# Fitting a helical minibinder to a Crossiella response regulator

The starting design is a 66-residue minibinder with two main helices, and the model finds no reliable way to seat it on its target, a DNA-binding NarL/FixJ family response regulator from Crossiella. All structures and outcomes here are computed predictions, and none has been measured in the laboratory.

The target, possibly one domain of the full protein: MRFGGGGRVRAVLISGAPAMCEQLRLQLRFGDRVEVVDTVSACADGVPATRLYRPAVVVLSLGNRRGGCCRHLVRPLSMLAPVLVIIDRPDVPLVPKLLAAGARSFLVRGEYTVDELVNATTATARNIVHLSPAAATVLVDLLYARPVNVPF

The starting binder: DYTEEDYEYFRELFDEFFDAMAEYAAKLRAEGVSEEEFARLTREKANQLLTEVFDKMEEYLRRRNQ

Here is the predicted structure of the unmutated complex.
């Protein structure tokens, strides 16, 4: 993508919860560093929207609901753009599996500032990994429990 | 979609990541750093090393597709 000055990071936001989607959209626009080019509230539309808009980053906000979670999108999305996953605290144990599926960065809902959200989004667009402390802790804990032939 | 060969390479990269993290964590424990510093330093190291993993994955995929 060419920059002609004033370039913002183009992001597609995917969430299964419309109210959360709107909150994140407003937060991501703070400071004018991220342009949310599409907001998707249905999992089936996530990959088509990403393919259409060719964003620099996908922000995938996972719900805490059984059966309604868009986490199966991580792999196909990661083939199109770097993926920042926002996950609920109870689902933090899924971080290693989502990382193996291709997710680049992780934030834990309610455990980041707006500045951190924007910084994590722009870092992820540059292929730089950003981990919330809770996500990093899970990975470190695996070092002590990891058997030979880890399923990564 | 990734091939079996691609997954074997990615697995090797993640194995190297975990080996490096284990060595670093052991070094920090031997140095007796506080639990707060241990958490901070391992988070920073993980961010750095995972960024390198994804850089290698992208380089590999770029070369494979040429």
């Amino acid at each position: 993508m060419r920059f002609g000055g004033g370039g913002r990071v183009r992001a597609v936001l995917i969430s299964g919860a419309p109210a959360m989607c709107e909150q994140l959209r407003l937060q991501l626009r703070f400071g004018d560093r991220v342009e949310v080019v599409d907001t998707v509230s249905a999992c089936a539309d996530g990959v088509p929207a990403t393919r259409l808009y060719r964003p620099a980053v996908v922000v995938l906000s996972l719900g805490n609901r059984r059966g309604g979670c868009c986490r199966h999108l991580v792999r196909p999305l990661s083939m199109l753009a770097p993926v920042l996953v926002i996950i609920d605290r109870p689902d933090v144990p899924l971080v290693p599996k989502l990382l193996a599926a291709g997710a680049r960065s992780f934030l834990v809902r309610g455990e980041y500032t707006v500045d951190e959200l924007v910084n994590a989004t722009t870092a992820t667009a540059r292929n730089i990994v950003h981990l919330s402390p809770a996500a990093a802790t899970v990975l470190v804990d695996l070092l002590y429990a990891r058997p030979v032939n880890v399923p990564f | 979609d990734y091939t079996e060969e691609d997954y074997e390479y990615f697995r090797e990269l993640f194995d190297e990541f975990f080996d490096a993290m284990a060595e670093y964590a052991a070094k920090l424990r031997a140095e007796g750093v506080s639990e707060e510093e241990f958490a901070r330093l391992t988070r920073e190291k993980a961010n750095q090393l995972l960024t390198e993993v994804f850089d290698k994955m992208e380089e590999y995929l770029r070369r494979r597709n040429q």

Each mutant is compared with the parent sequence, meaning the best design so far. Substitutions are always in the binder.

## The central faces of the two helices

What does L50Q do, putting a polar amide in place of a helix 2 leucine whose partners are unknown? The mutant is less likely to bind, by the model. Its placement is also uncertain, so contacts cannot explain the loss.

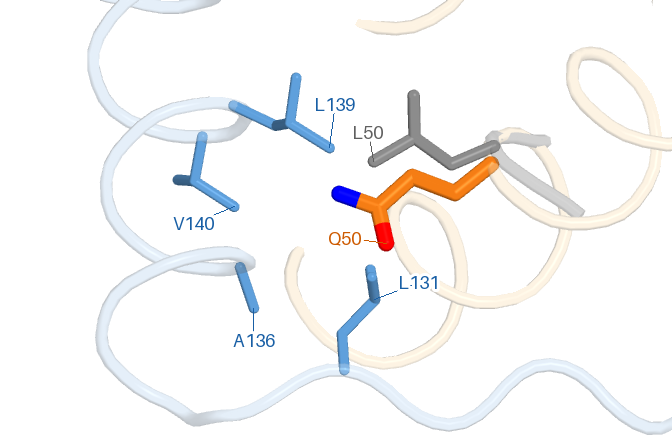
L50Q near target Leu131, Ala136, Leu139 and Val140, with the old binder laid onto the new pose, the old side chain gray, the new one orange and target residues blue. Here and below, any dashes link polar atoms that lie close in one sampled model; a bond that most other predictions lack is treated as absent in the text.

How about L50I, which keeps that position hydrophobic but moves the branch closer to the backbone? This too is a poorer predicted binder, with no settled pose. Hydrophobicity alone seems insufficient here.

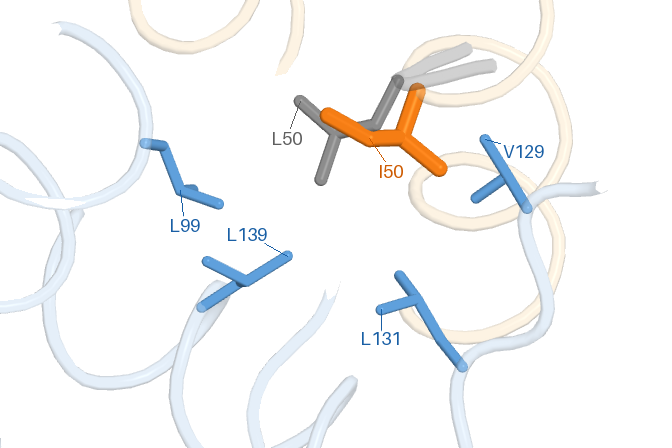
L50I beside target Leu99, Val129, Leu131 and Leu139.

What follows from F14E/F18I/N47H, which removes two aromatic rings from helix 1 and puts histidine on helix 2? By the model, binding becomes less likely. Neither design docks reliably, and no single substitution can take the blame.

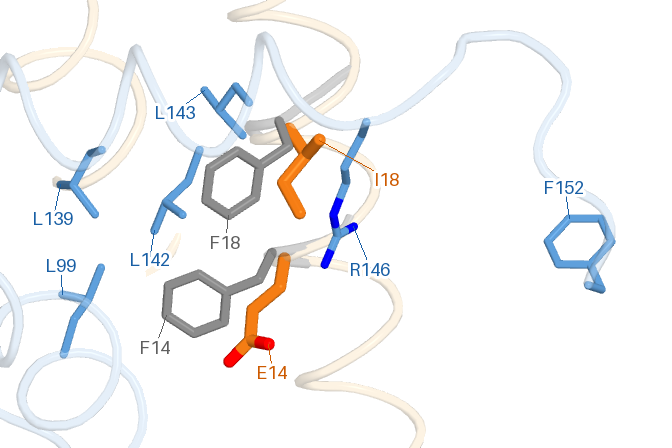
F18I and F14E with target Leu99, Leu139, Leu142, Leu143, Arg146 and Phe152.

And F18V alone, trading the binder's Phe18 for a small, branched side chain? The result is a poorer predicted binder, still without a dependable pose. Valine offers less nonpolar surface and suits helices less well, and either could matter.

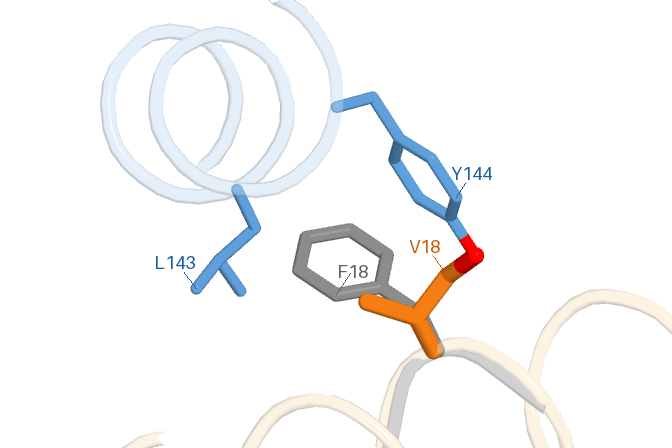
F18V near target Leu143 and Tyr144, with the old binder laid onto the new pose.

Does T51S matter, when it keeps a hydroxyl on helix 2 and removes only a methyl group? It leaves the design less likely to bind, by the model. There are no trustworthy contacts to say why.

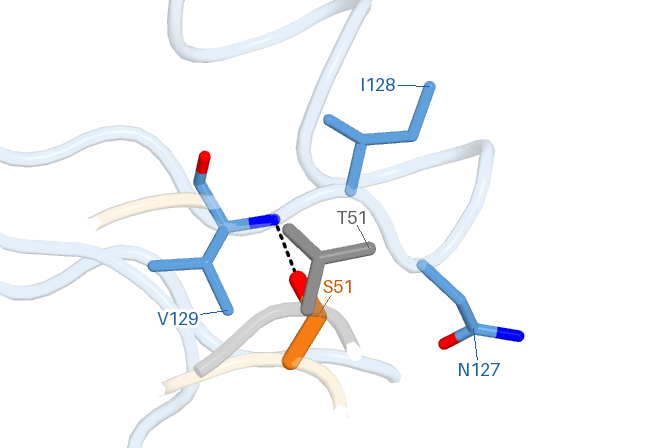
T51S beside target Asn127, Ile128 and Val129.

What if F18W enlarges the ring at position 18? This mutant is a far better predicted binder and becomes the parent sequence. It takes a definite pose, with its Trp18 against the target's Leu139, Leu142 and Leu143. A broad ring plausibly covers these helical leucines well enough to anchor the binder, as the smaller residues tried in this background do not.

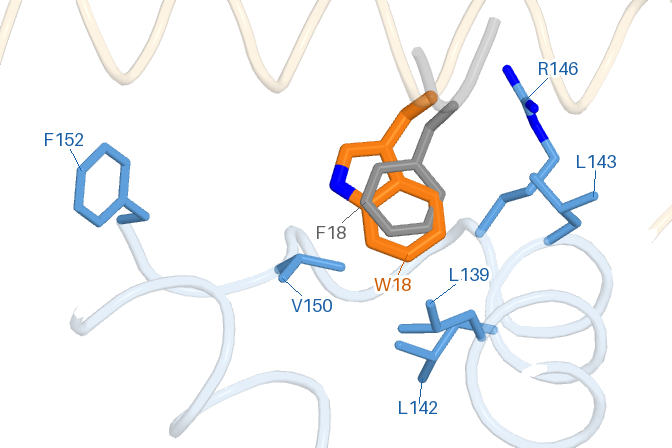
F18W with target Leu139, Leu142, Leu143, Arg146, Val150 and Phe152.

## The leucine patches and their surroundings

The binder's Met21, one turn along helix 1, rests on target Leu143. What does M21R do there? The design is far less likely to bind, by the model, and loses its defined pose. The probable cost is pressing a charge against a nonpolar surface.

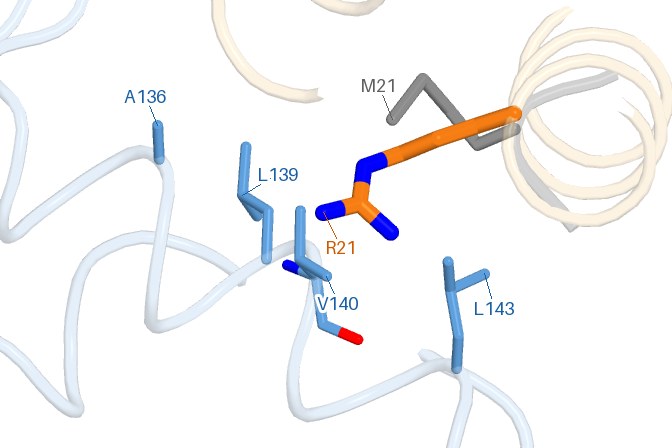
M21R, laid onto the earlier design's pose, near target Ala136, Leu139, Val140 and Leu143.

What about Y2H/A22I/E58N? In the parent sequence, Tyr2 lies against target Met79, Ala22 grazes target Leu143 and Arg146, and Glu58 forms a salt bridge with target Arg104. Together the substitutions give a poorer predicted binder. His2 only brushes Met79, Ile22 leans on Leu143, Asn58 hydrogen-bonds to Arg104, and the binder's Trp18 gains contact with Arg146. Losing the charge pair may outweigh the added packing, though the effects cannot be separated.

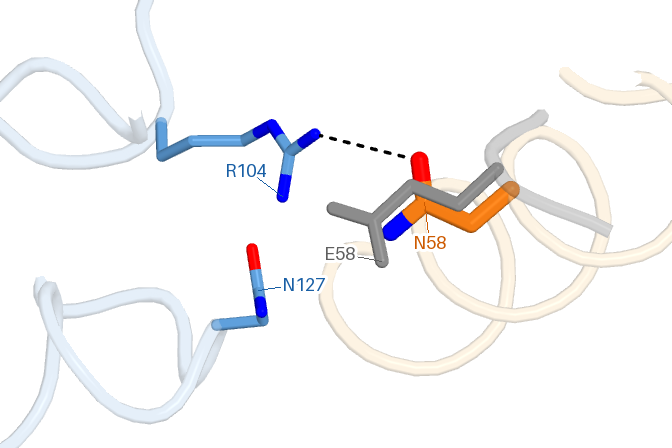
E58N with target Arg104 and Asn127.

The binder's Leu50 now nestles against target Leu99 and Val129. How does L50I fare in this setting? By the model, it makes binding far less likely, and the binder can no longer be placed reliably. Since glutamine and isoleucine both fall short in the starting design too, the site appears to need leucine's shape as well as its nonpolar character.

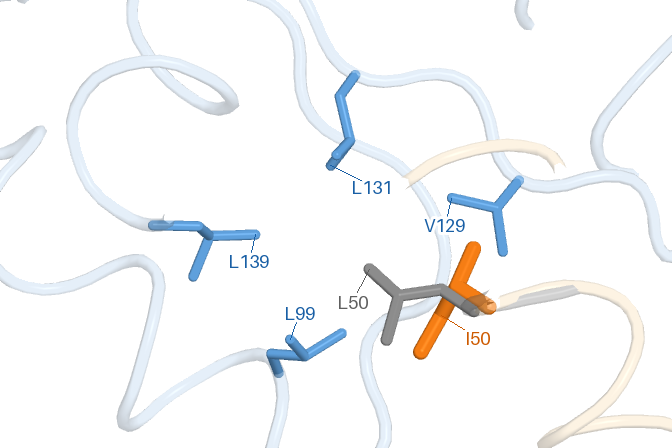
L50I, laid onto the earlier design's pose, among target Leu99, Val129, Leu131 and Leu139.

## Helix 2 and the amino terminus

What happens with M57K, at a helix 2 methionine that makes no lasting contact with the target? The mutant is a better predicted binder, and Lys57 joins Trp18 in the parent sequence. Lysine has no consistent target partner either, so contacts do not explain the gain. A charged side chain may simply suit a position outside the interface.

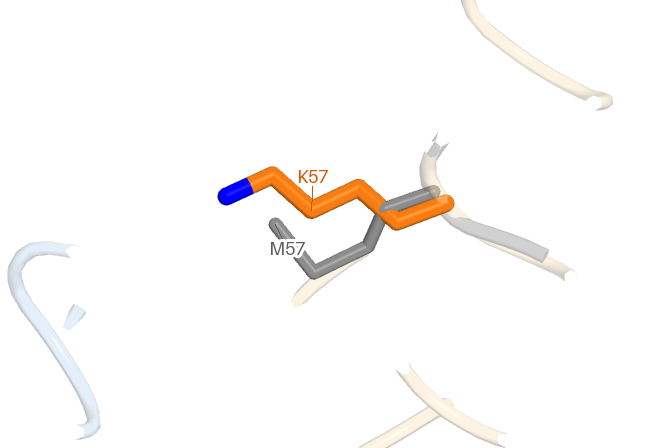
M57K, with no target residue close enough to be drawn.

The binder's Asp1, in the opening loop, just skims target Met79. What comes of removing its side-chain charge with D1N? The design is about as likely to bind as before, by the model, and Asp1 stays. Asn1 makes the same glancing contact, suggesting that little depends on this charge.

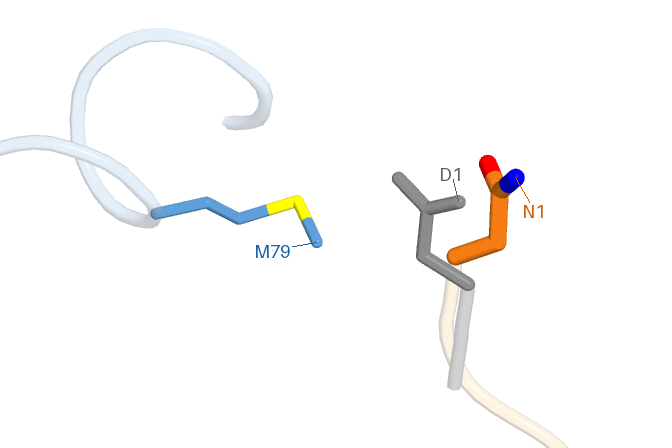
D1N beside target Met79.

On helix 2, Asn47 touches target Leu131 and hydrogen-bonds to its backbone. What does trimming it with N47A do? It yields a roughly equal predicted binder, leaving the parent sequence unchanged. Ala47 fits against target Val129 and Leu131, while the binder's Glu58 gains a hydrogen bond to target Asn127 and its Arg43 loses contact with target Ser132. The new contacts and alanine's preference for helices may offset the lost bond.

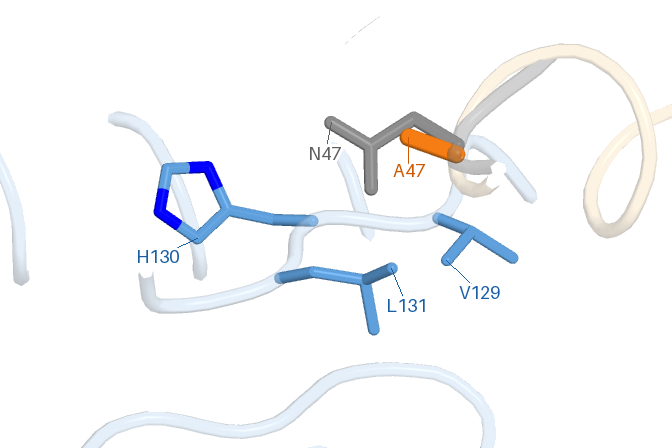
N47A with target Val129, His130 and Leu131.

The binder's Arg43 forms a salt bridge with target Glu116, hydrogen-bonds to the backbone of Leu131, and lies along Ser132, Pro133 and Ala136. How does R43K, which keeps the positive charge, compare? It is a far poorer predicted binder, with no dependable pose. Charge alone seems inadequate: arginine's flat guanidinium group offers reach, packing surface and a hydrogen-bond geometry that lysine cannot copy.

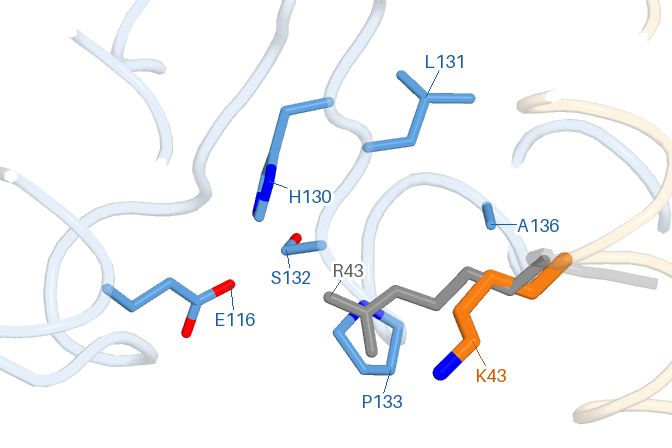
R43K with target Glu116, His130, Leu131, Ser132, Pro133 and Ala136.

## From the middle of the interface to its rim

What results from W18F/N47A/E58D? It shrinks three binder residues: Trp18 on target Leu139, Leu142 and Leu143, Asn47 on target Leu131, and Glu58 opposite target Arg104. The mutant is more likely to bind, by the model, and all three substitutions enter the parent sequence.

Phe18 meets target Leu142, Leu143 and Phe152, Ala47 sits against target Val129 and Leu131, and Asp58 keeps the salt bridge. The binder's Leu50 also reaches target Leu131, while its Phe54 leaves target Gly102. Smaller side chains may let the helices settle differently. N47A alone makes little difference, so the gain presumably involves the other substitutions or the combination. Tryptophan, so helpful earlier, is dispensable in this background.

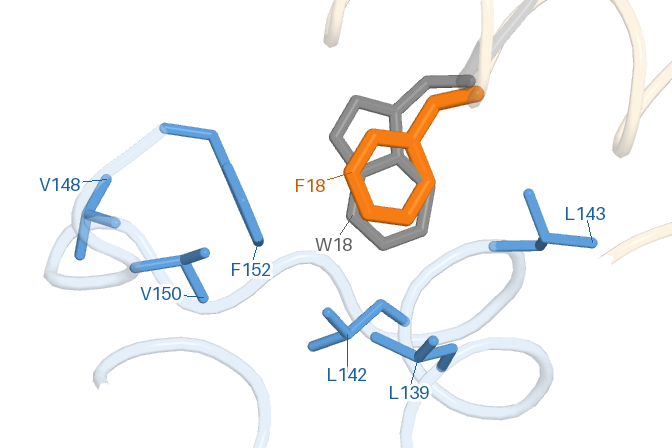
W18F with target Leu139, Leu142, Leu143, Val148, Val150 and Phe152.

With the binder's Ala47 against target Val129 and Leu131, what does A47E bring? The likelihood of binding hardly moves, by the model, and alanine stays. Glu47 keeps both neighbors, adds target His130 and hydrogen-bonds to the Leu131 backbone. As with asparagine, the bond may only repay the cost of drawing a polar group out of water.

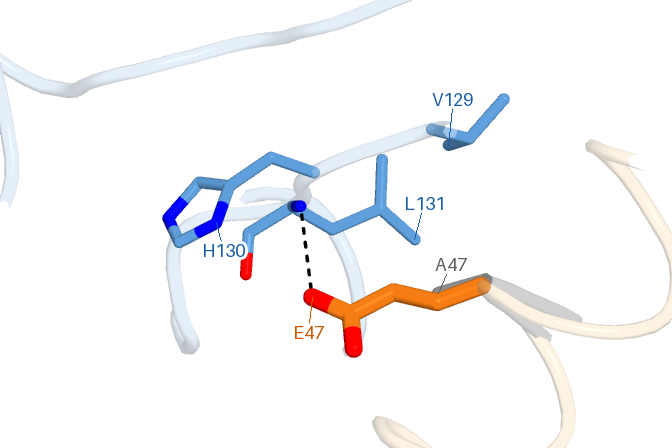
A47E beside target Val129, His130 and Leu131.

Ala25, on helix 1, lightly contacts target Leu143 and Tyr144. What does the same exchange, A25E, do here? It produces a far poorer predicted binder. Glu25 presses on Leu143 and hydrogen-bonds to Tyr144, and the binder's Phe54 regains target Gly102, but its Phe38 loses target Val140. A larger, charged residue probably disturbs the nearby hydrophobic packing at a cost the new bond cannot cover.

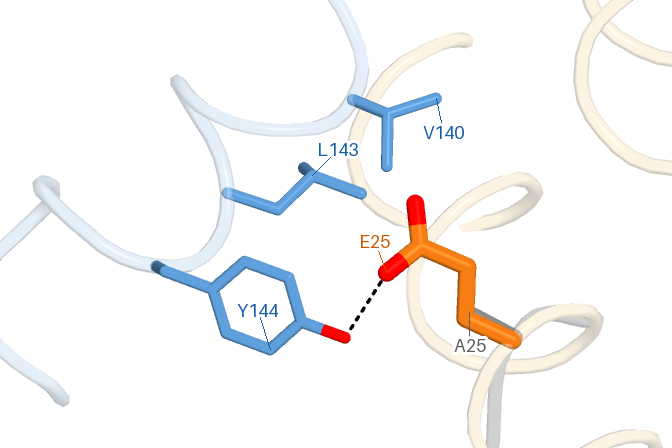
A25E with target Val140, Leu143 and Tyr144.

What of Y2Q, which removes the ring that the binder's opening loop lays on target Met79? The mutant is a comparable predicted binder, and Tyr2 is retained. Gln2 scarcely reaches Met79, so that contact seems to contribute little.

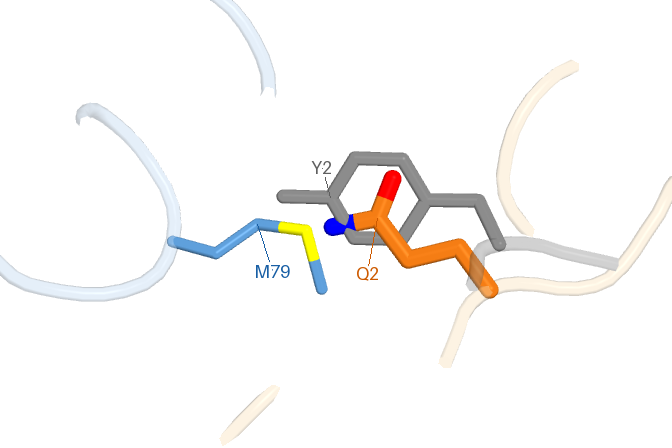
Y2Q beside target Met79.

## The interface as a whole

The best design carries N47A/M57K/E58D, with position 18 back at phenylalanine. It docks with confidence and is a far better predicted binder than the start.

Its sequence: DYTEEDYEYFRELFDEFFDAMAEYAAKLRAEGVSEEEFARLTREKAAQLLTEVFDKKDEYLRRRNQ

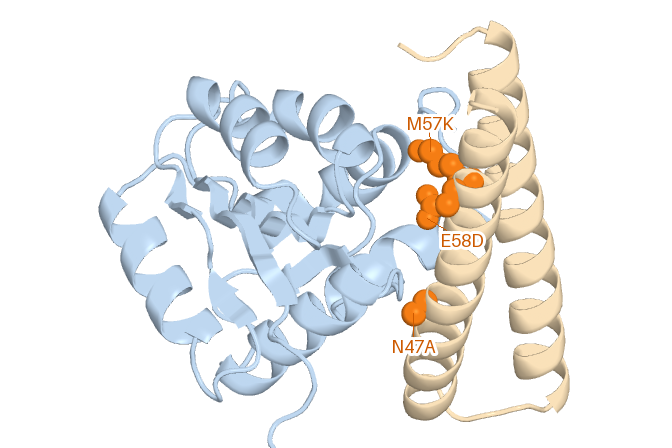
The final complex, with the target pale blue, the binder pale orange and side chains that differ from the start as orange spheres.

What, then, does this target want? The predictions favor a nonpolar face on helix 1, with an aromatic residue at 18 and methionine at 21 covering the area around target Leu143. Whether phenylalanine or tryptophan serves at 18 appears to depend on the rest of the sequence. The binder's Phe14, Phe38 and Phe54 extend the modelled hydrophobic contact, though none is tested alone.

On helix 2, the predictions favor Arg43 and Thr51, which hydrogen-bond to the backbone of target Leu131 and Val129 respectively, and Leu50 against target Leu99, Val129 and Leu131. An acidic residue at 58 pairs with target Arg104, although its separate worth is untested. Lysine is preferred to methionine at 57, while positions 1, 2 and 47 tolerate some variety.

The predictions argue against arginine at 21 or glutamate at 25, where charge meets the nonpolar patch, and against a small branched residue at 18. They also disfavor the seemingly conservative swaps R43K, L50I and T51S, where exact side-chain shape appears to count.